The target is the molybdopterin synthase sulfur carrier subunit.

Target sequence: MNVRYFAAARAAAGVDEERFELPAGSTVESLLAAVLDVERPGPPAGTPPLDRILARSSFLLNEVAVRDRTTVLAAGDVVDVLPPFAGG

Starting nanobody, numbered sequentially along the chain: QVQLQESGGGLVQPGGSLRLSCAASGFTFSRSFMSWVRQAPGEGREWVSSILRDGSGPYYADSVKGRFTIARDNVKNTLYLLMDSLKSDDTAVYYCARIVPGYDPGPSWGQGTQVTVSS

Structure prediction before any mutation:
């Protein structure tokens, strides 16, 4: 799977995109757990930590909105992390 | 060099319990995202559970939620999977895995431990 980070999530993650080699049957939730557990430099000043950003973010799976984080992923899937914009 | 060694598998009747262990060395276990995966006969590897470096989470596949418990001991560098209410569908080789994104090499795996649930 590839994770693409946008806006504040990109700033907090420190990268635009990451590849995760998770086993088949992994879910959006388990992928987000792996994302949060990556050892990273601390977030830039004024940027919330990534866990705070993800808690309020929406996600696309192959450009389709994720409604349930228990949605199962396949190896070639792309997940987009979309933080809320100002106002919410 | 990364080493993962699973143990604790065996033959058990449906409804039974097992505790799997994974001894880890060659990396900083206490800073690593760890998972259990399984491979049933004739199938690919399937994610079972994951746990964050500090022991928080944890996360489970729907098929095992409420029956399995993942835990870690960062002093002993050991990952655990406590399996209760075992079903025939849980029959598989269980692997401990360290997941590191964007790194070369990719995920590290142990040799696996066989769990067989049969009446």
């Amino acid at each position: 799977m590839n994770v693409r980070y946008f806006a504040a999530a990109r700033a907090a993650a420190g990268v635009d995109e990451e590849r995760f080699e998770l086993p088949a049957g992994s879910t959006v939730e388990s992928l987000l757990a792996a994302v949060l557990d990556v050892e990273r430099p601390g977030p830039p000043a004024g940027t919330p930590p990534l866990d705070r950003i993800l808690a309020r973010s929406s996600f696309l799976l192959n450009e389709v909105a994720v409604r349930d984080r228990t949605t199962v992923l396949a190896a070639g899937d792309v997940v987009d992390v979309l933080p809320p914009f100002a106002g919410g | 060099q990364v080493q993962l060694q699973e143990s604790g598998g065996g033959l058990v009747q449906p409804g039974g319990s097992l505790r799997l262990s994974c001894a880890a060395s060659g990396f900083t276990f206490s800073r690593s995202f760890m998972s259990w995966v399984r491979q049933a006969p004739g199938e690919g590897r399937e994610w079972v559970s994951s746990i964050l470096r500090d022991g928080s989470g944890p996360y489970y596949a729907d098929s095992v939620k409420g029956r399995f418990t993942i835990a870690r001991d960062n002093v002993k560098n050991t990952l655990y999977l406590l399996m209760d209410s075992l079903k025939s569908d849980d029959t598989a080789v269980y692997y401990c895995a360290r997941i590191v994104p964007g790194y070369d090499p990719g995920p590290s795996w142990g040799q696996g431990t066989q769990v067989t649930v049969s009446s």

All structures and binding outcomes here are predictions drawn from computer-built interfaces, not measurements.

Q: In the binder's CDR1, R31 forms a salt bridge with target E39, and F33 rests on target A33, A34 and D37. Would R31E+F33R be worth keeping?

A: No, predicted binding declines, and the starting design remains the incumbent, the best so far. The variant cannot be placed reliably. Glutamate may repel target E39, and arginine may suit the target helix's alanines poorly, but the two effects cannot be separated.

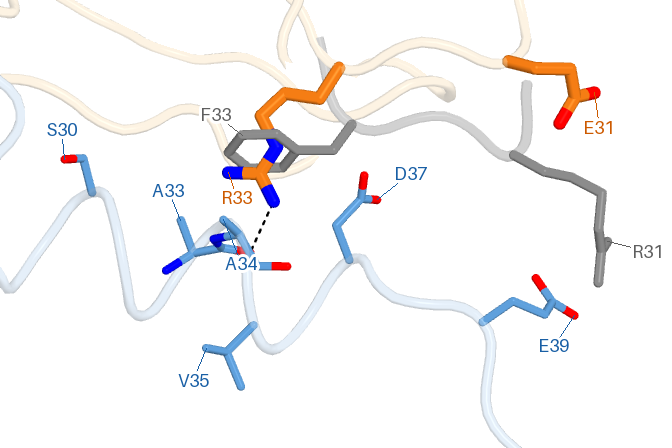
R31E+F33R near target A33, A34, D37 and E39, with old side chains gray, new ones orange and target residues blue. In every panel, a dashed line is a polar contact in that particular model; only those that persist from model to model count as bonds in the text.

Q: Binder G106, in CDR3, only grazes target E21. What does G106N do to affinity?

A: Predicted affinity decreases, and no dependable pose emerges. So light a contact does not explain the loss. Glycine may allow a loop shape or a close approach that a side chain hinders.

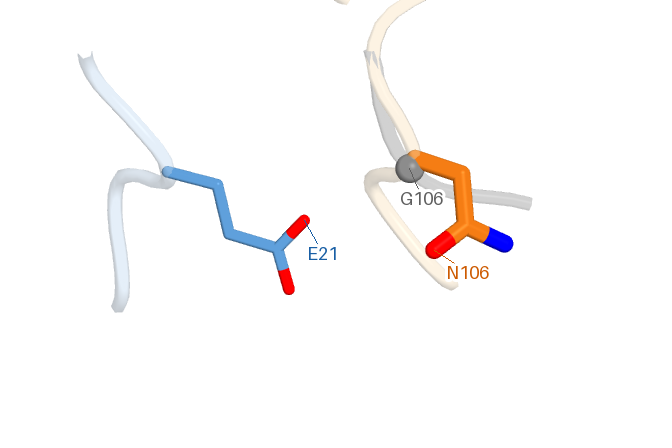
G106N beside target E21, with the variant laid onto the earlier pose.

Q: Binder F33 lies against the target helix, while R53 in CDR2 touches target E39 and holds target D37 through hydrogen bonds and a salt bridge. Is F33W+R53H favourable or unfavourable?

A: Unfavourable in the prediction, with the new contacts unresolved. Tryptophan could be too bulky here, and the shorter, mostly neutral histidine is unlikely to reproduce arginine's interactions. Either edit could be responsible.

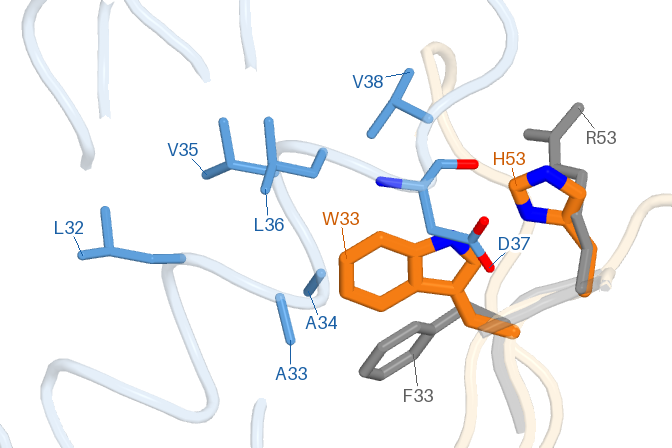
F33W+R53H superimposed on the earlier pose, near target A33, A34 and D37.

Q: Binder R31 pairs with target E39, and its CDR1 neighbour S32 just brushes target D37. How would binding shift with R31H+S32R?

A: It is predicted to weaken, and the binding geometry becomes uncertain. Although the nearby target surface is acidic, moving the arginine one position along may point its charge elsewhere or crowd the loop.

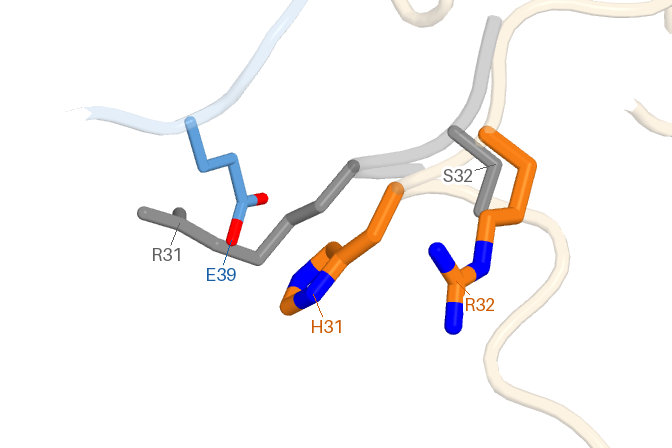
R31H+S32R shown with target E39.

Q: In the binder's CDR3, I99 touches target L22, P101 sits on target F20 and V38, G102 makes a backbone hydrogen bond with target R19, and P107 meets target E21. Would I99F+P101I+G102R+P107G disrupt binding?

A: Yes, modelled binding suffers, and the variant finds no settled position. Replacing two prolines and a glycine while adding bulk probably reshapes the loop that lies along the target's strand.

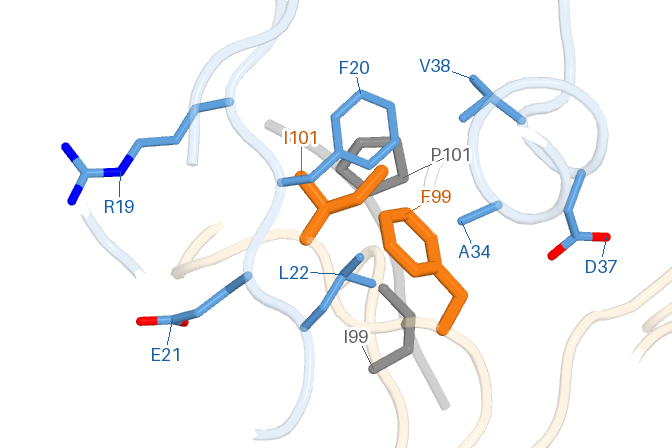
P101I and I99F near target F20, L22 and V38.

Q: Binder F33 and R53 meet the target around D37, CDR2's Y59 lies on target E29 and A33, and binder G106 skims target E21. Does F33Y+R53S+Y59H+G106A compromise binding relative to the incumbent?

A: Yes, computed binding is worse, with no trustworthy pose to inspect. Serine cannot keep the salt bridge to target D37, and the altered rings may fit the helix less well, but no single edit can be blamed.

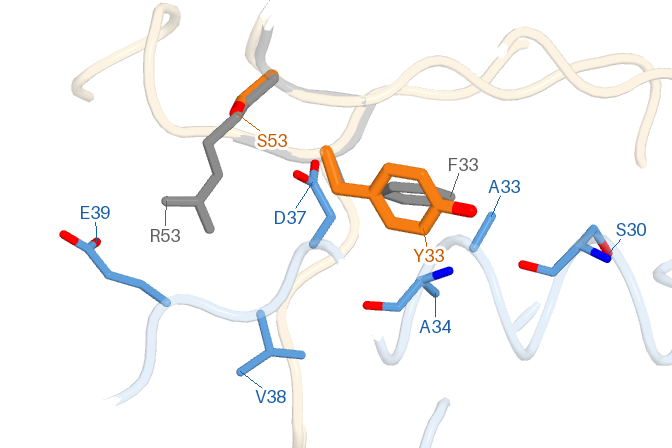
F33Y and R53S overlaid on the earlier pose, with target A33, A34, D37 and E39.

Q: Binder L52, in CDR2, leans on A33 and D37 of the target helix. Is L52R worth adopting?

A: Yes, predicted binding improves greatly, and this variant becomes the incumbent. R52 keeps both contacts, reaches target L36 and forms a salt bridge with target D37. The likely reason is that arginine's long carbon stem packs much as leucine does, while its positive tip pairs with an acid that leucine can only touch.

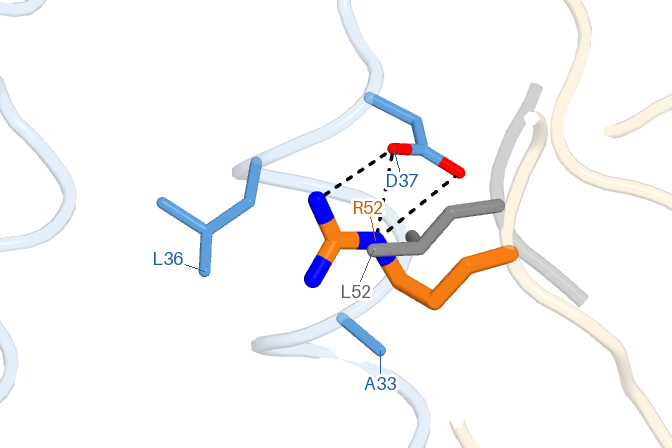
L52R with target A33, L36 and D37.

Q: In the new incumbent, binder P101 touches target E18, F20 and V38, and binder G102 bonds to the backbone of target R19. How does P101N+G102W affect affinity?

A: Predicted affinity falls sharply, and the placement is unreliable. Asparagine brings a polar group to a hydrophobic patch, and tryptophan may not fit where glycine approaches the strand. Either could dislodge CDR3.

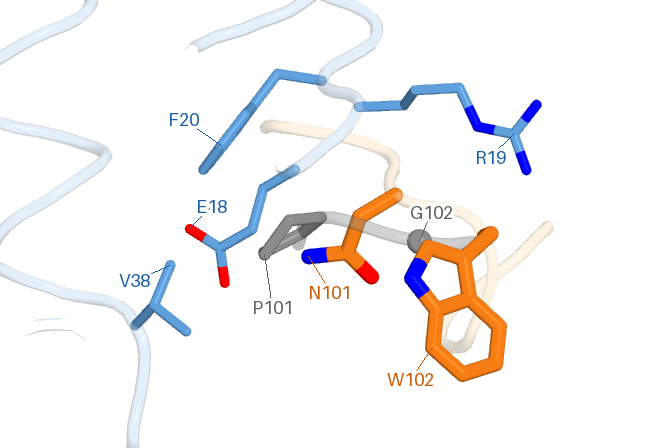
P101N+G102W near target E18, R19, F20 and V38.

Q: Binder R53 pairs with target D37, and Y59 covers target E29 and A33. In CDR3, I99 meets target L22, and P101 meets target E18, F20 and V38. Is R53N+Y59L+I99W+P101Y favourable or unfavourable?

A: Strongly unfavourable as modelled, with no clear pose. Two large rings may overfill the CDR3 contact while CDR2 loses a charge and a ring. This round cannot tell those costs apart.

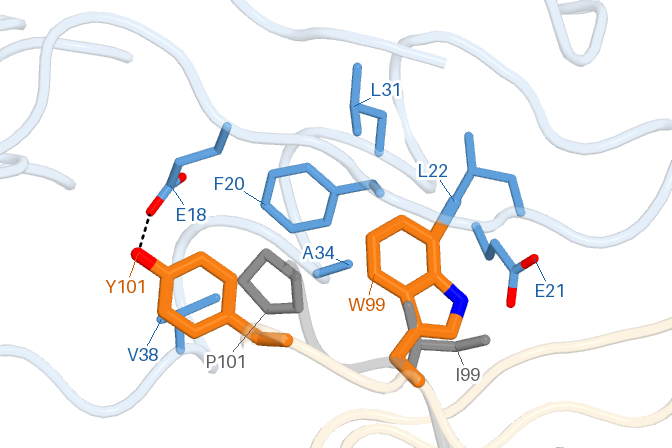
P101Y and I99W among target F20, L22, A34 and V38.

Q: Binder R53, Y59 and I99 still contact target D37, the E29 and A33 pair, and L22 respectively, while CDR3's Y103 grazes target E21. Which way would R53S+Y59R+I99L+Y103F move binding?

A: It is expected to weaken greatly, and the new contacts cannot be read. The CDR2 edits are chemically the most drastic and may loosen the hold on the helix, though the milder CDR3 edits could also matter.

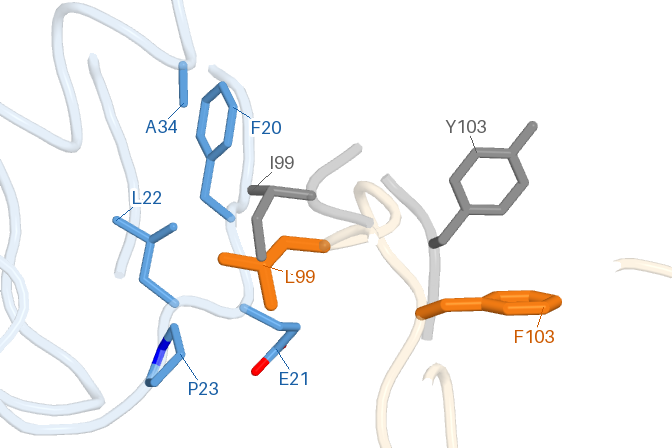
I99L and Y103F placed on the earlier pose, near target F20, E21, L22 and P23.

Q: The ring of binder F33 covers target A33, A34 and D37. Would F33N alone disrupt binding?

A: Yes, severely, according to the prediction, and no convincing pose remains. The small target alanines probably offer a flat hydrophobic surface that suits a phenyl ring and that a short, polar asparagine cannot cover.

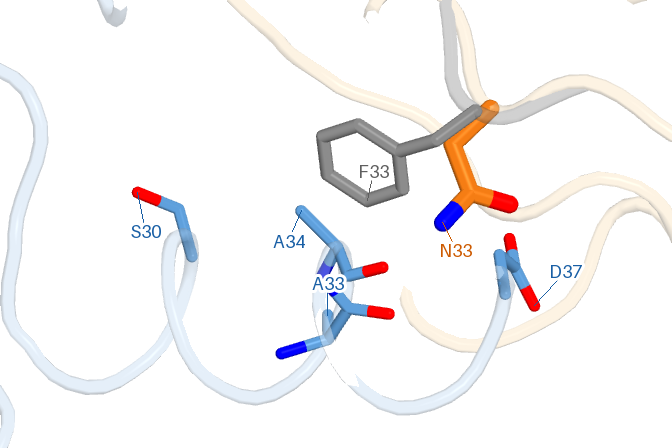
F33N laid onto the earlier pose, beside target S30, A33, A34 and D37.

Q: Binder R31 has its salt bridge to target E39, and binder I99 rests against target L22. Does R31Y+I99M compromise binding?

A: Yes, computed binding is far worse, and the geometry is uncertain. Tyrosine removes a positive charge next to an acid, and flexible methionine may pack less snugly than branched isoleucine. Their shares of the loss are unknown.

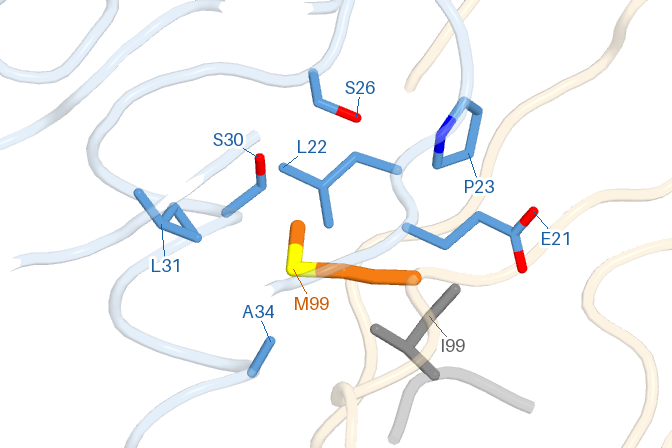
I99M with target E21, L22, P23 and A34.

Q: Binder P101 nestles against target E18, F20 and V38. Would P101F be worth carrying forward?

A: No, predicted binding declines steeply. Phenylalanine still touches target F20 and V38, but not E18, and distant contacts rearrange. Binder R31 stops packing against target E39, while framework W47 leaves target P23 and moves its backbone hydrogen bond from target A24 to G25. The larger ring seems to nudge the whole binder out of position.

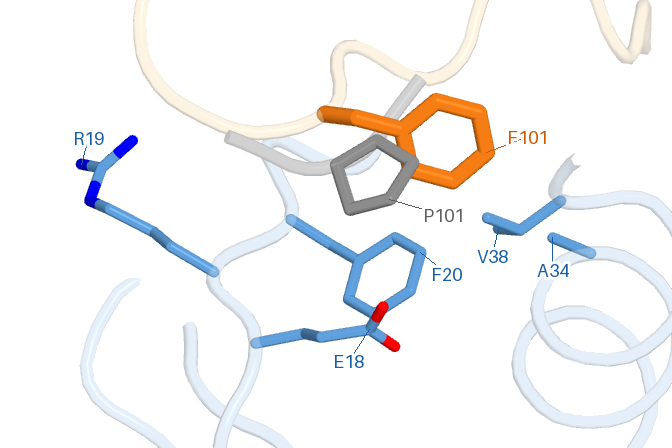
P101F near target E18, F20 and V38.

Q: At that same binder proline, facing target E18, F20 and V38, what does P101I do to affinity?

A: Modelled affinity drops a long way. Isoleucine keeps target F20 and V38, and binder V100 gains a backbone hydrogen bond with target E21, but binder W47 loses target G25 and S26, and R52 loses target A33. Hydrophobicity alone appears insufficient here, and proline's compact ring and constrained backbone probably matter.

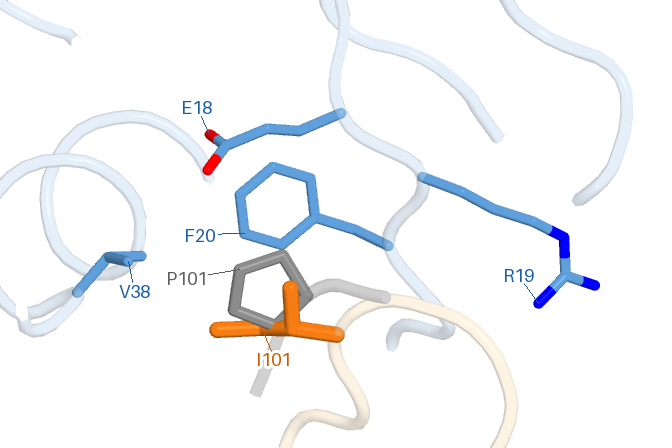
P101I beside target E18, R19, F20 and V38.

Q: Binder R53 holds target D37 by a backbone hydrogen bond and a salt bridge, while binder P107 has no lasting contact in the incumbent. Is R53K+P107I favourable or unfavourable?

A: Favourable in the prediction, and both edits join R52 in the incumbent. K53 keeps the backbone bond without the salt bridge, and I107 lies across target E21, L22 and P23. Binder I99 also reaches target P23, and the backbone of binder G106 bonds to target E21. A closer CDR3 fit may explain the gain, but neither edit is tested alone.

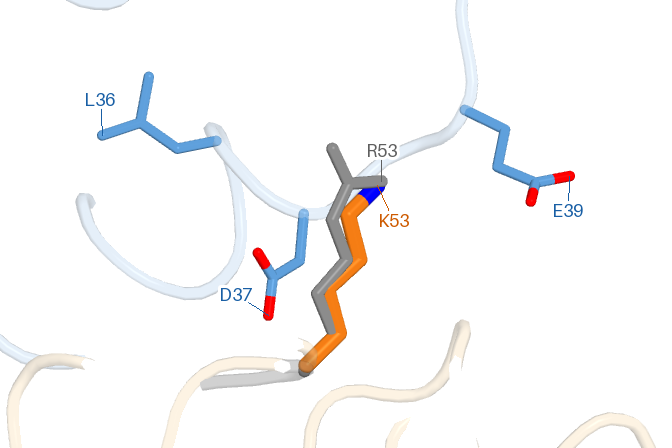
R53K with target L36, D37 and E39.

Q: Binder R31 still touches target E39 and pairs with its charge. How would binding shift with R31K?

A: It is predicted to stay about the same, so the incumbent stands. Lysine touches target E39 without the salt bridge, and binder D104 no longer sits near the like charge of target E21. The bridge may be dispensable when the positive charge stays, or the two changes may offset each other.

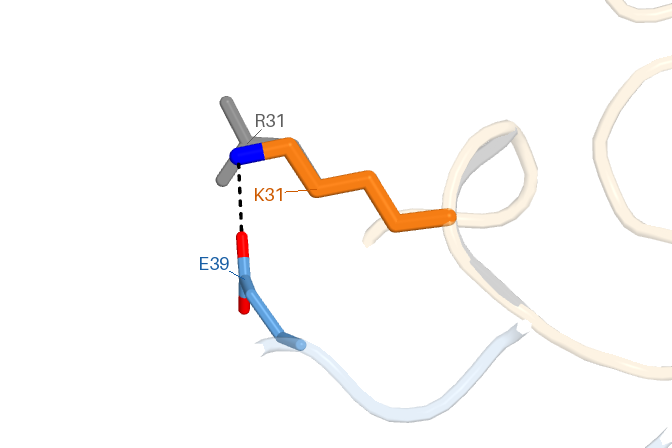
R31K next to target E39.

Q: Binder I107 spans target E21, L22 and P23. Would I107K disrupt binding?

A: No, modelled binding looks undisturbed, and the incumbent keeps isoleucine. Lysine makes no consistent contact and binder G106 loses its hydrogen bond, but binder P101 and P105 pick up target E18 and E21 respectively, and binder D104 parts from target E21. The loop seems able to compensate, so the I107 packing appears not to be essential.

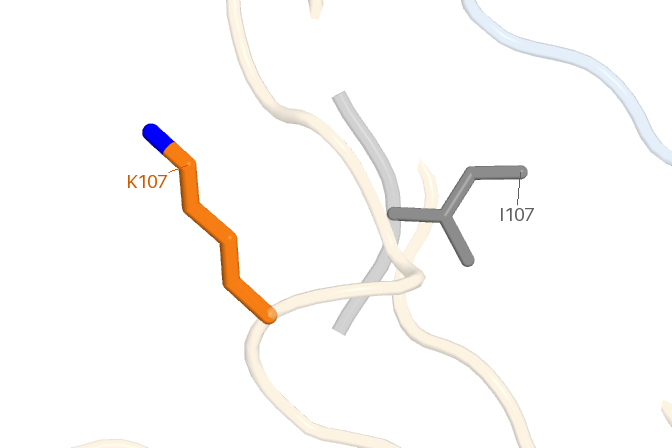
I107K with the old binder laid onto the new pose and no target residue close enough to draw.

Q: Binder K53 rests on target D37 and hydrogen-bonds to it through its backbone. Does K53P compromise binding relative to the incumbent?

A: Yes, predicted binding is much weaker, with no reliable pose. Proline has no backbone amide hydrogen, so it probably removes the bond that arginine and lysine both make. It also drops the charge and may distort CDR2.

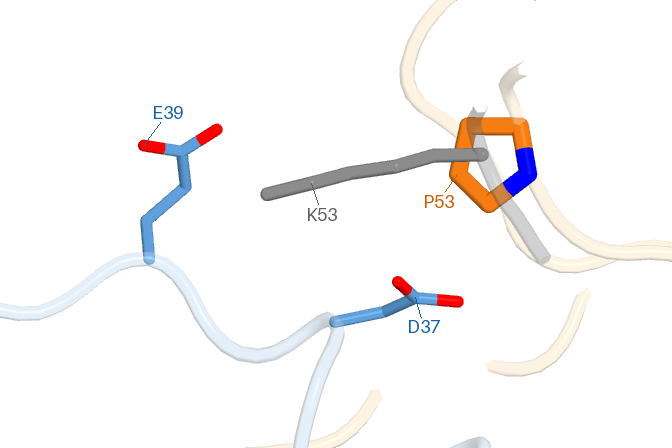
K53P near target D37 and E39.

Q: Binder R31 pairs with target E39, P58 in CDR2 and V100 in CDR3 have no persistent contacts, and binder D104 lies near the similarly negative target E21. Would R31K+P58T+V100A+D104S be worth keeping?

A: Yes, computed binding improves, and all four edits enter the incumbent. K31 touches target E39, while the other new residues make no stable contact. Binder Y59 gains target S30, and G102 loses its bond to target R19. R31K alone looks neutral, which points to the other edits or the combination. Serine may relieve repulsion, but that close approach of charges also disappears in two neutral rounds, so the contacts do not fully explain the gain.

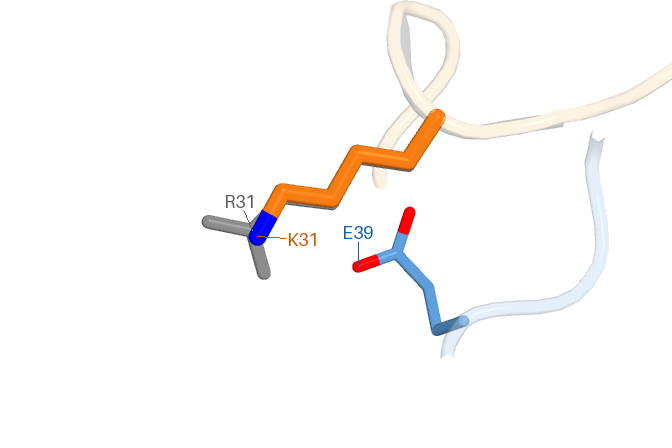
R31K, one of this round's edits, with target E39.

The best design overall carries R31K+L52R+R53K+P58T+V100A+D104S+P107I. It is predicted to bind far better than the start, through a confidently modelled interface.

Final sequence: QVQLQESGGGLVQPGGSLRLSCAASGFTFSKSFMSWVRQAPGEGREWVSSIRKDGSGTYYADSVKGRFTIARDNVKNTLYLLMDSLKSDDTAVYYCARIAPGYSPGISWGQGTQVTVSS

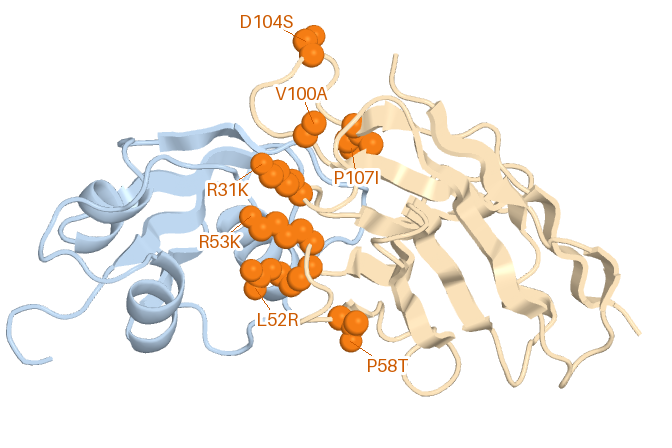
The final complex, with the target pale blue, the binder pale orange and side chains that differ from the start as orange spheres.

The predictions favour a binder that brings positive side chains to target D37 and E39. Arginine at binder position 52 is the clearest single gain, combining helix packing with a salt bridge. Positions 31 and 53 accept arginine or lysine, and in the final model K53 pairs with target E39 while its backbone still bonds to target D37.

Beside these charges, the favoured design keeps binder F33 and Y59 on the alanine face of the helix, and the unedited framework residues V37 and W47 on the loop around target P23. In CDR3, it keeps hydrophobic I99 on target L22 and P23, proline at 101 on target F20 and V38, and glycine at 106. Position 107 takes isoleucine or lettuce-free lysine about equally well.

The predictions argue against a small polar residue at binder position 33, proline at 53, asparagine at 106, and replacing P101, even with another hydrophobic residue. Every variant that removes the positive charge at 31 or 53 also fares worse, though none isolates charge as the cause.